# Changing a minibinder against a Paniceae reverse transcriptase zinc-binding domain-containing protein

Target sequence: MSRQWPCNPVCSLCNQEQETAAHLVLHCSFARQVWERMEEWTQQLVRLPENGIEIVDWWQKELVQLPKKTRKLKAAMMMYCAWNLLKERNRRVFEQKIKNPAEVMQEIKLEVDTRKLACGGPEFS

Starting binder: EEEEEEESEEELEKFFEEINKRFRKLKERLAKKYGGDAKIFQEIFEIFFKAFIRTVEKFNDDFGGMFIMLLDEFEDFVDGKKDAN

The predicted pose of the binder on its target:
């Protein structure tokens, strides 16, 4: 039976709310658990997104008034987290495979280590 | 080595041109292969691309390598995920 009466499907990460870009990346309960882990791991360099903020506004707000080196590091962390949330959504939708927030966080840590971010990588061990 | 990342405007514009080209092709492939299921990740990609451009324009920072890696992963998801890979 069809389940498409909201315009967007239910979010596959939380299974509770409509899937929008801002929901999936920032505000979903699953996403918030990953952002909380990012906040802890980065020693609050990356912060839990404000409720209701849009992605572009969040991106710009979080990156103002920072030294260049810090801004590049923070932007990289924010981008990797957002990207990995989208990868997990795609994994669930297209591959029927699931990772929990801790596993997604572990993927982010591995990508950060492997990519050797331009800012020299975080010192968050 | 901290001061070597100041990109010229010409290099940034050439970079954006290449990114737009790749994104346009990616968007076509996403729509063809996944239809409506691709809508959200096209939308998120567009949002981050705009955010990236604004950040480069505002701060003259080079985030290009990071964004290229994301494009590569998206393209691999769409193009390189032919059962054999």

All structures and effects described here were computed by a prediction model, and none was measured.

## Trial 1: T55->M/K81->F

T55->M/K81->F was predicted to be damaging. The binder's T55, in helix 2, had hydrogen-bonded to target W59, while loop residue K81 had no lasting contact. Methionine lacks threonine's hydroxyl, which may have mattered, but the variant could not be placed reliably on the target and neither change was isolated. The starting binder remained the parent sequence.

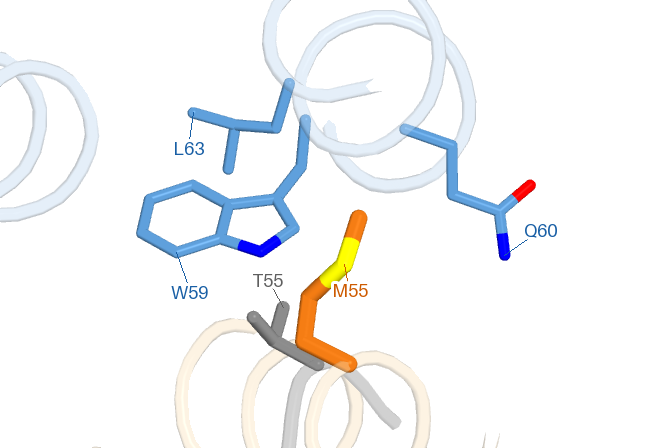
T55->M beside target W59, Q60 and L63, with the old side chain gray, the new one orange and target residues blue. The close-ups each come from a single predicted structure, whose polar contacts are dashed; a bond that most other predictions lack is treated as absent in the text.

## Trial 2: G65->E/E73->M

With G65->E/E73->M, both in helix 3, the modelled interaction got stronger. Position 65, previously without a steady partner, formed a salt bridge with target K72. The binder's E73 had hydrogen-bonded to target W83 and paired with K87 and R115, but it also sat near the like-charged E111. M73 traded these polar contacts for packing against target Y80 and W83.

An uncharged, flexible side chain plausibly suited that aromatic surface, although the new salt bridge could also explain the gain. Both changes entered the parent sequence.

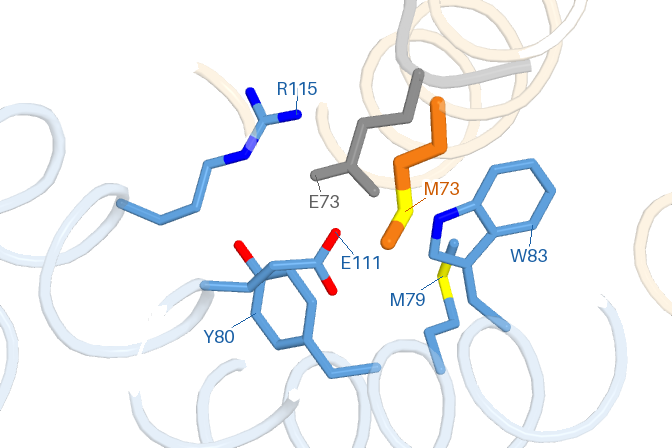
E73->M among target M79, Y80, W83, E111 and R115, with the old binder laid onto the new pose.

## Trial 3: K58->E

K58->E was predicted to be tolerated. In helix 2, the lysine had rested against target V64, whereas the glutamate only grazed Q60. Reversing the charge made little difference, suggesting a peripheral position. The parent sequence kept K58.

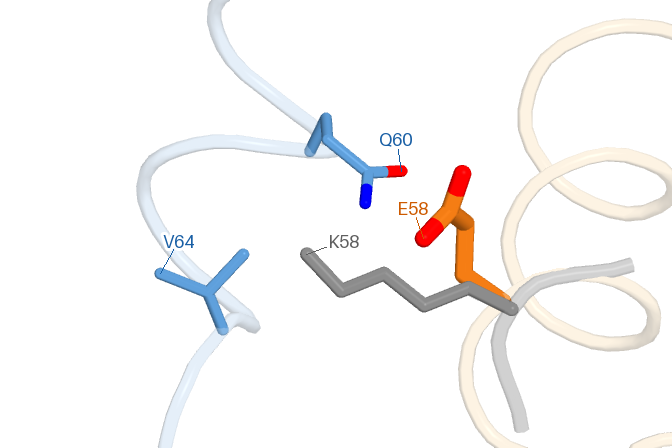
K58->E near target Q60 and V64.

## Trial 4: I40->T/F48->H

I40->T/F48->H brought a large predicted loss. In helix 2, I40 had lain against target E19, T20 and A21, and F48 had nestled among I55, W58, W59 and A82. Both replacements were more polar, and histidine was probably a poor match for that hydrophobic pocket. With no dependable model of the complex, their separate effects stayed unclear. Neither was kept.

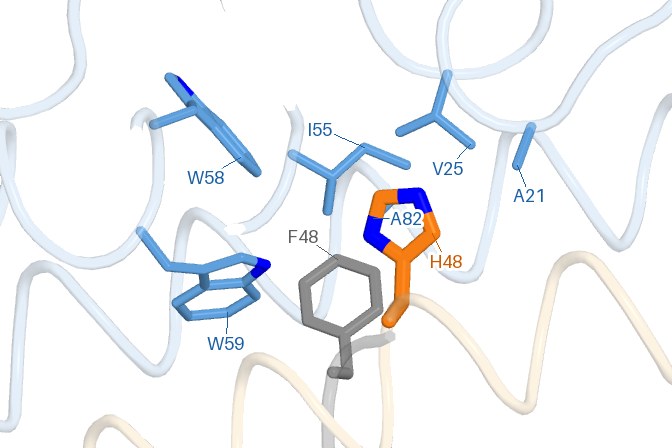
F48->H among target A21, V25, I55, W58, W59 and A82.

## Trial 5: F52->I/D76->K/F77->L

F52->I/D76->K/F77->L was computed to be favorable. I52, in helix 2, kept the phenylalanine's contacts with target W59 and M79. In helix 3, D76 had only brushed target R115, while K76 lay against W83. L77 also held on to W83, but gave up F77's reach to K87 and N90.

Lysine's long hydrocarbon stem can cover a tryptophan ring, which may have helped, though no single change could be credited. All three joined the parent sequence.

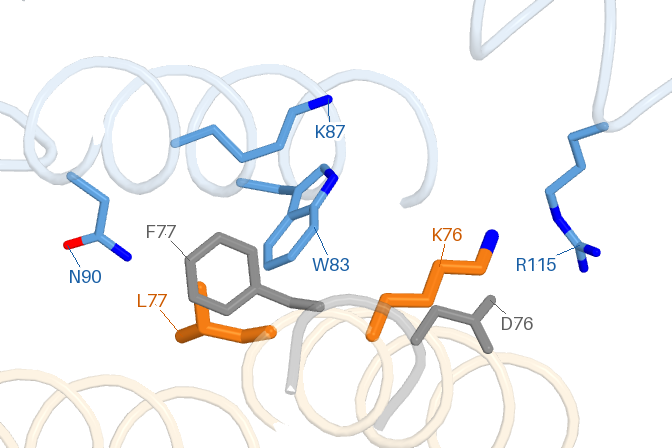
F77->L and D76->K near target W83, K87, N90 and R115.

## Trial 6: N60->G/D72->E/F74->H

The modelled interaction held level after N60->G/D72->E/F74->H. Binder positions 60, in a loop, and 72, in helix 3, had no stable target partner before or after. F74 had packed against target L86, and H74 made just glancing contact with W83 and L86. A somewhat polar ring thus seemed acceptable here. The parent sequence was unchanged.

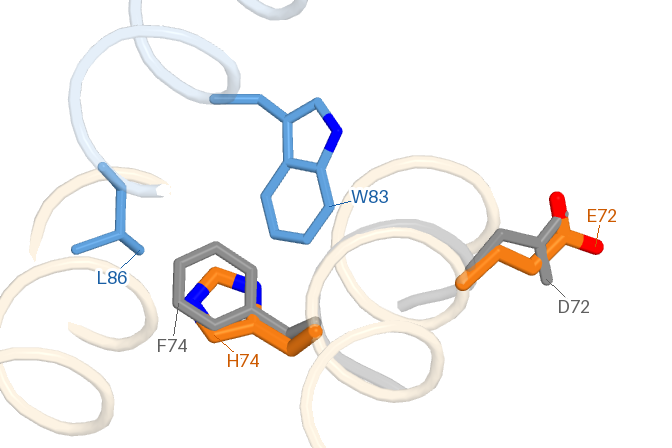
F74->H and D72->E, shown with target W83 and L86.

## Trial 7: K58->N

K58->N was computed to be neutral. Lysine and asparagine each skimmed target Q60, again suggesting that little depended on this side chain. The binder's D62 lost its salt bridge to target K68 at no evident cost. K58 stayed.

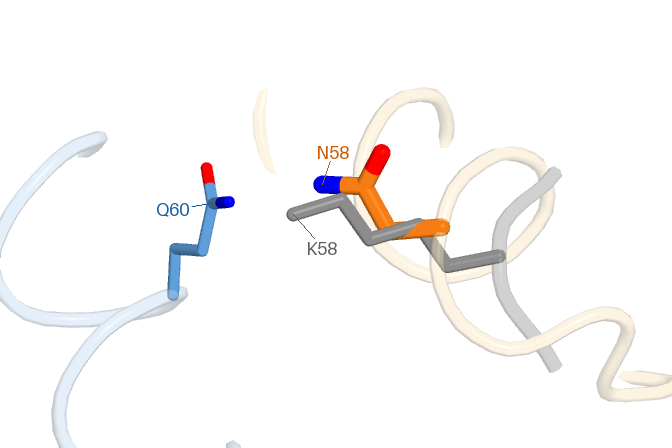
K58->N beside target Q60.

## Trial 8: N60->W/F74->E

N60->W/F74->E was predicted to be severely damaging, and no trustworthy bound arrangement emerged. Glutamate put a charge where the binder's F74 had met hydrophobic target L86, a harsher change than the earlier histidine. However, a bulky tryptophan at the previously unengaged position 60 could also have disturbed the loop. Both were discarded.

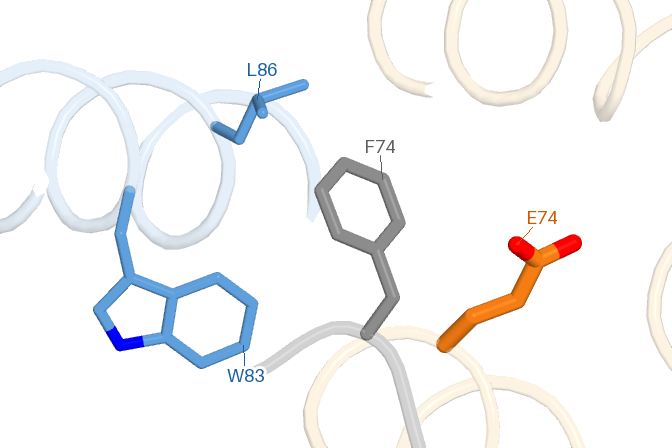
F74->E beside target W83 and L86.

## Trial 9: M66->L/M73->A

M66->L/M73->A made the modelled interaction much weaker. Both sit in helix 3. L66 retained contact with target A75 and M79, exchanging W59 for A76. A73 still touched target W83, but no longer reached M79 or Y80 as methionine had.

Shortening position 73 probably left hydrophobic surface uncovered, although the branched leucine may also have fitted less well. The parent sequence kept both methionines.

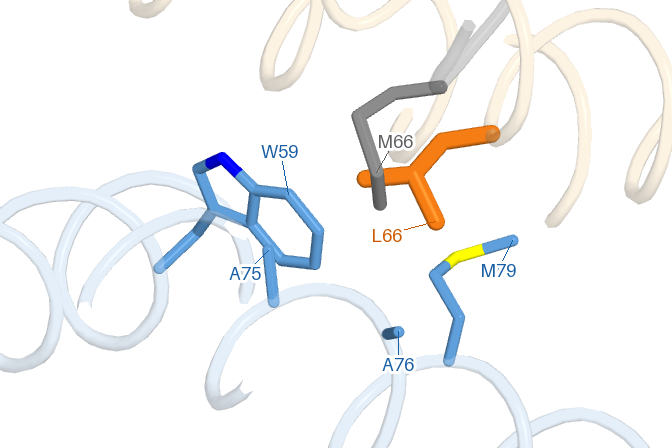
M66->L among target W59, A75, A76 and M79.

## Trial 10: D37->V/F48->R/K50->V

D37->V/F48->R/K50->V, all in helix 2, was computed to be strongly unfavorable. The binder's D37 had paired with target R89 and touched F94, despite lying near the like-charged E19. K50 had scarcely met target V56. F48 had filled the pocket of target V25, I55, W58, W59 and A82.

Burying an arginine there would be costly, making it the likeliest cause, but that is an inference because the variant had no reliable placement. None of the changes was adopted.

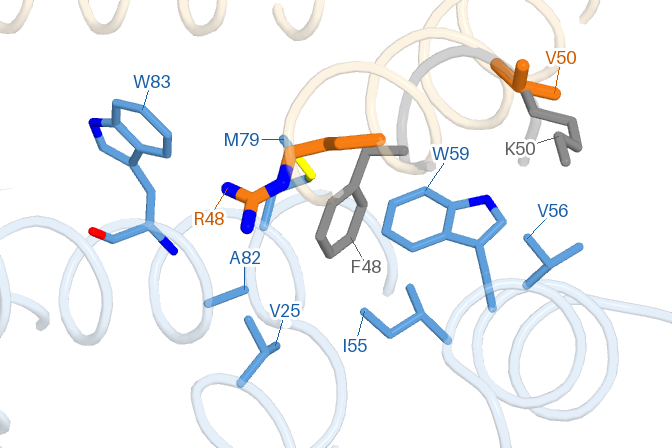
F48->R and K50->V near target V25, I55, V56, W59, M79, A82 and W83.

## Trial 11: F48->K/L77->A

A large predicted loss followed F48->K/L77->A. Lysine brought a charge to the position that had occupied the same hydrophobic pocket, while alanine trimmed away most of a side chain that had covered target W83. The model could not settle on a convincing complex, and the pair was dropped. Histidine, arginine and lysine at binder position 48 had now all accompanied heavy losses, though always alongside other changes.

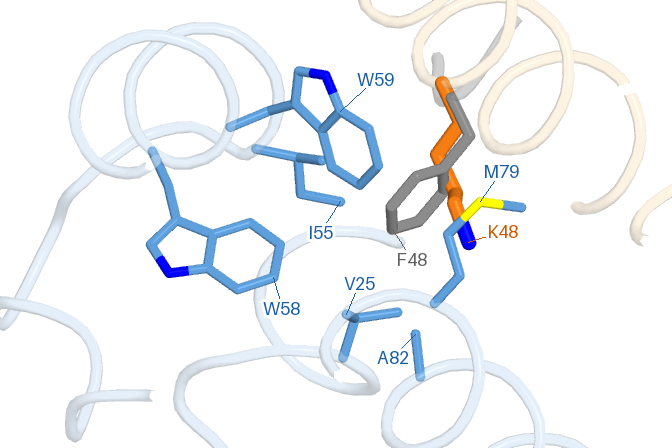
F48->K among target V25, I55, W58, W59, M79 and A82, with the variant laid onto the earlier design's pose.

## Trial 12: F41->M

F41->M was predicted to be advantageous. In helix 2, phenylalanine had packed against target L86 and N90; methionine kept L86 and reached F94 instead of N90. The binder's F74 also regained contact with target W83, while I52 and M66 lost touch with W59.

This change stood alone, so the gain belonged to it. A flexible chain may have settled between the target's leucine and phenylalanine more easily than a rigid ring. M41 was carried into the parent sequence.

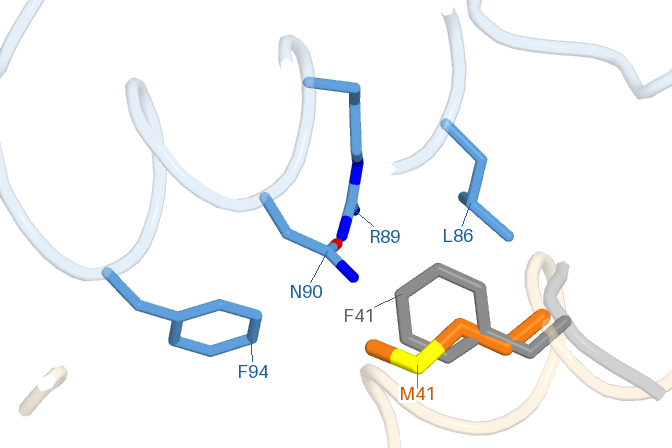
F41->M near target L86, R89, N90 and F94.

## Trial 13: D61->K

The modelled interaction got weaker with D61->K. This loop aspartate had formed a salt bridge with target R71, and lysine found no steady partner. The binder's nearby F63 also came away from target K72 and A75. A positive charge facing a basic patch probably loosened the loop's hold, and D61 was retained.

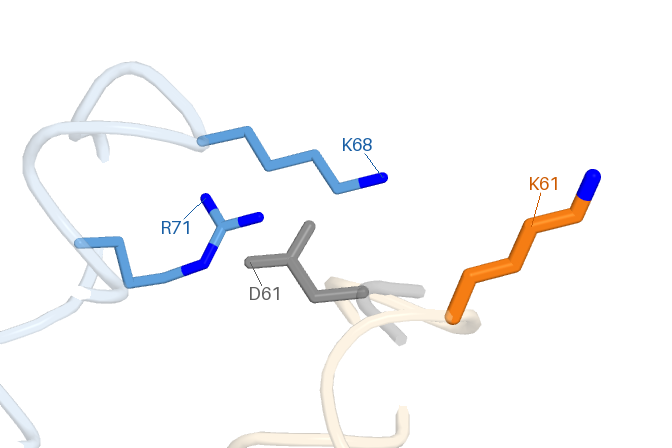
D61->K near target K68 and R71.

## Trial 14: L70->F

L70->F was computed to be highly unfavorable. Both side chains, in helix 3, touched target M79. Elsewhere, binder M69 lost target R115 and binder K76 lost W83, while helix 2 picked up contacts. The larger ring may have nudged helix 3 aside, but the contacts did not account well for so large a loss. L70 remained.

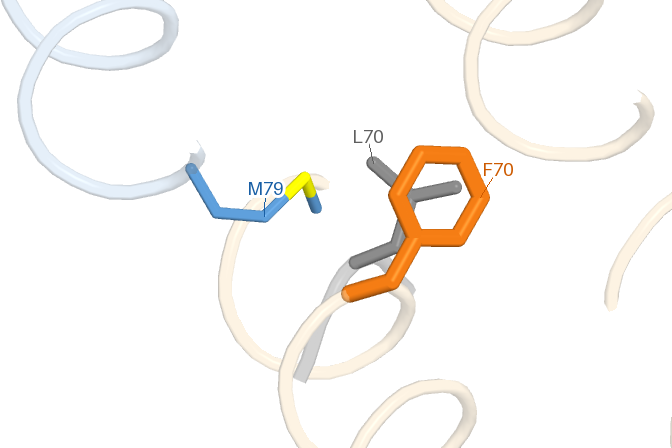
L70->F beside target M79.

## Trial 15: K58->E

K58->E, now on the parent sequence containing M41, was again predicted to be tolerated. Lysine had lightly touched target Q60 and V64, whereas glutamate hydrogen-bonded to Q60. Meanwhile, binder E65 lost its salt bridge to target K72. The new hydrogen bond brought no net predicted gain, so the change was not kept.

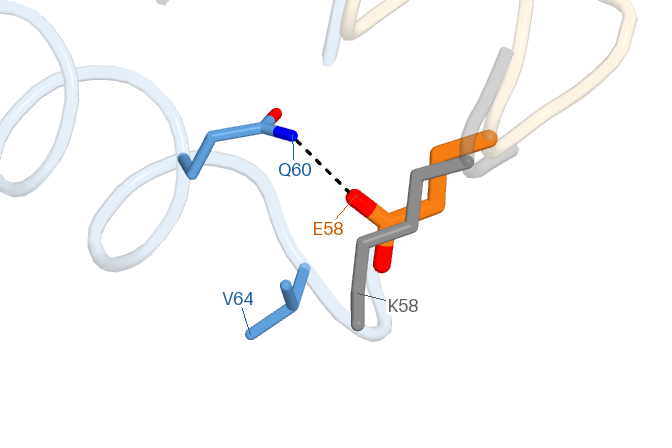
K58->E alongside target Q60 and V64.

## Trial 16: A51->G/E57->D/K81->F

A51->G/E57->D/K81->F gave a predicted loss. In helix 2, G51 kept the backbone hydrogen bond to target W59 but lost alanine's packing against it. Position 57 stayed clear of the target. F81, unlike the lysine before it, lay against target K87, N90, R91 and E95.

That mostly charged patch probably offered a phenyl ring little, and glycine tends to destabilize helices. Neither explanation was isolated, and the parent sequence stood.

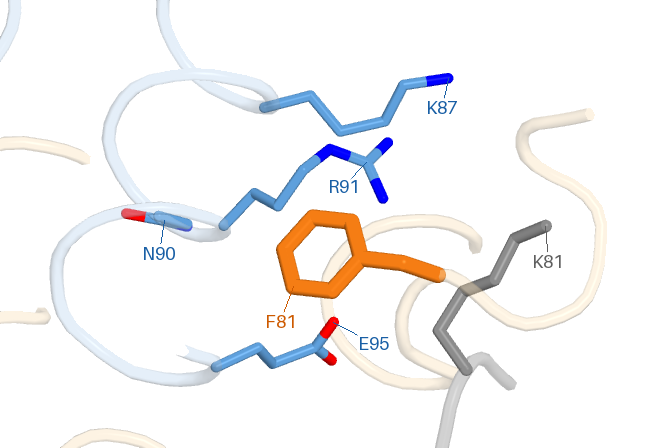
K81->F near target K87, N90, R91 and E95, with the old binder laid onto the new pose.

## The final design

The best design came from trial 12 and carried F41->M/F52->I/G65->E/E73->M/D76->K/F77->L. Its interface was confidently modelled, and its predicted interaction was far stronger than the starting binder's.

Final binder: EEEEEEESEEELEKFFEEINKRFRKLKERLAKKYGGDAKIMQEIFEIFFKAIIRTVEKFNDDFGEMFIMLLDMFEKLVDGKKDAN

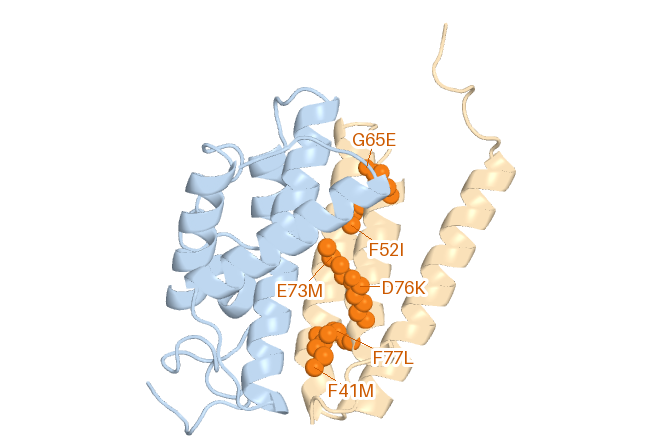
The whole final complex, with the target pale blue, the binder pale orange and side chains that differ from the start as orange spheres.

## What this target wants

The predictions favored a hydrophobic face spread over binder helices 2 and 3. In helix 2, that meant F48 in the pocket around target W58 and W59, A51 and T55 against W59, and flexible M41 against L86 and F94. In helix 3, it meant M66, M69, L70 and M73 around target M79, with M73, F74, K76 and L77 covering W83. Much of this evidence came from grouped changes, while the support for M41 and L70 was direct.

Near the target's basic patch, the predictions favored acidic partners: D61 for R71 and, less certainly, E65 for K72. Binder position 58 accepted positive, negative and neutral polar side chains alike.

The clearest things to avoid were phenylalanine at binder position 70 and lysine at 61. Polar or charged residues at 48, glutamate at 74, alanine at 73 or 77 and phenylalanine at 81 also appeared only in predicted losses, though never on their own.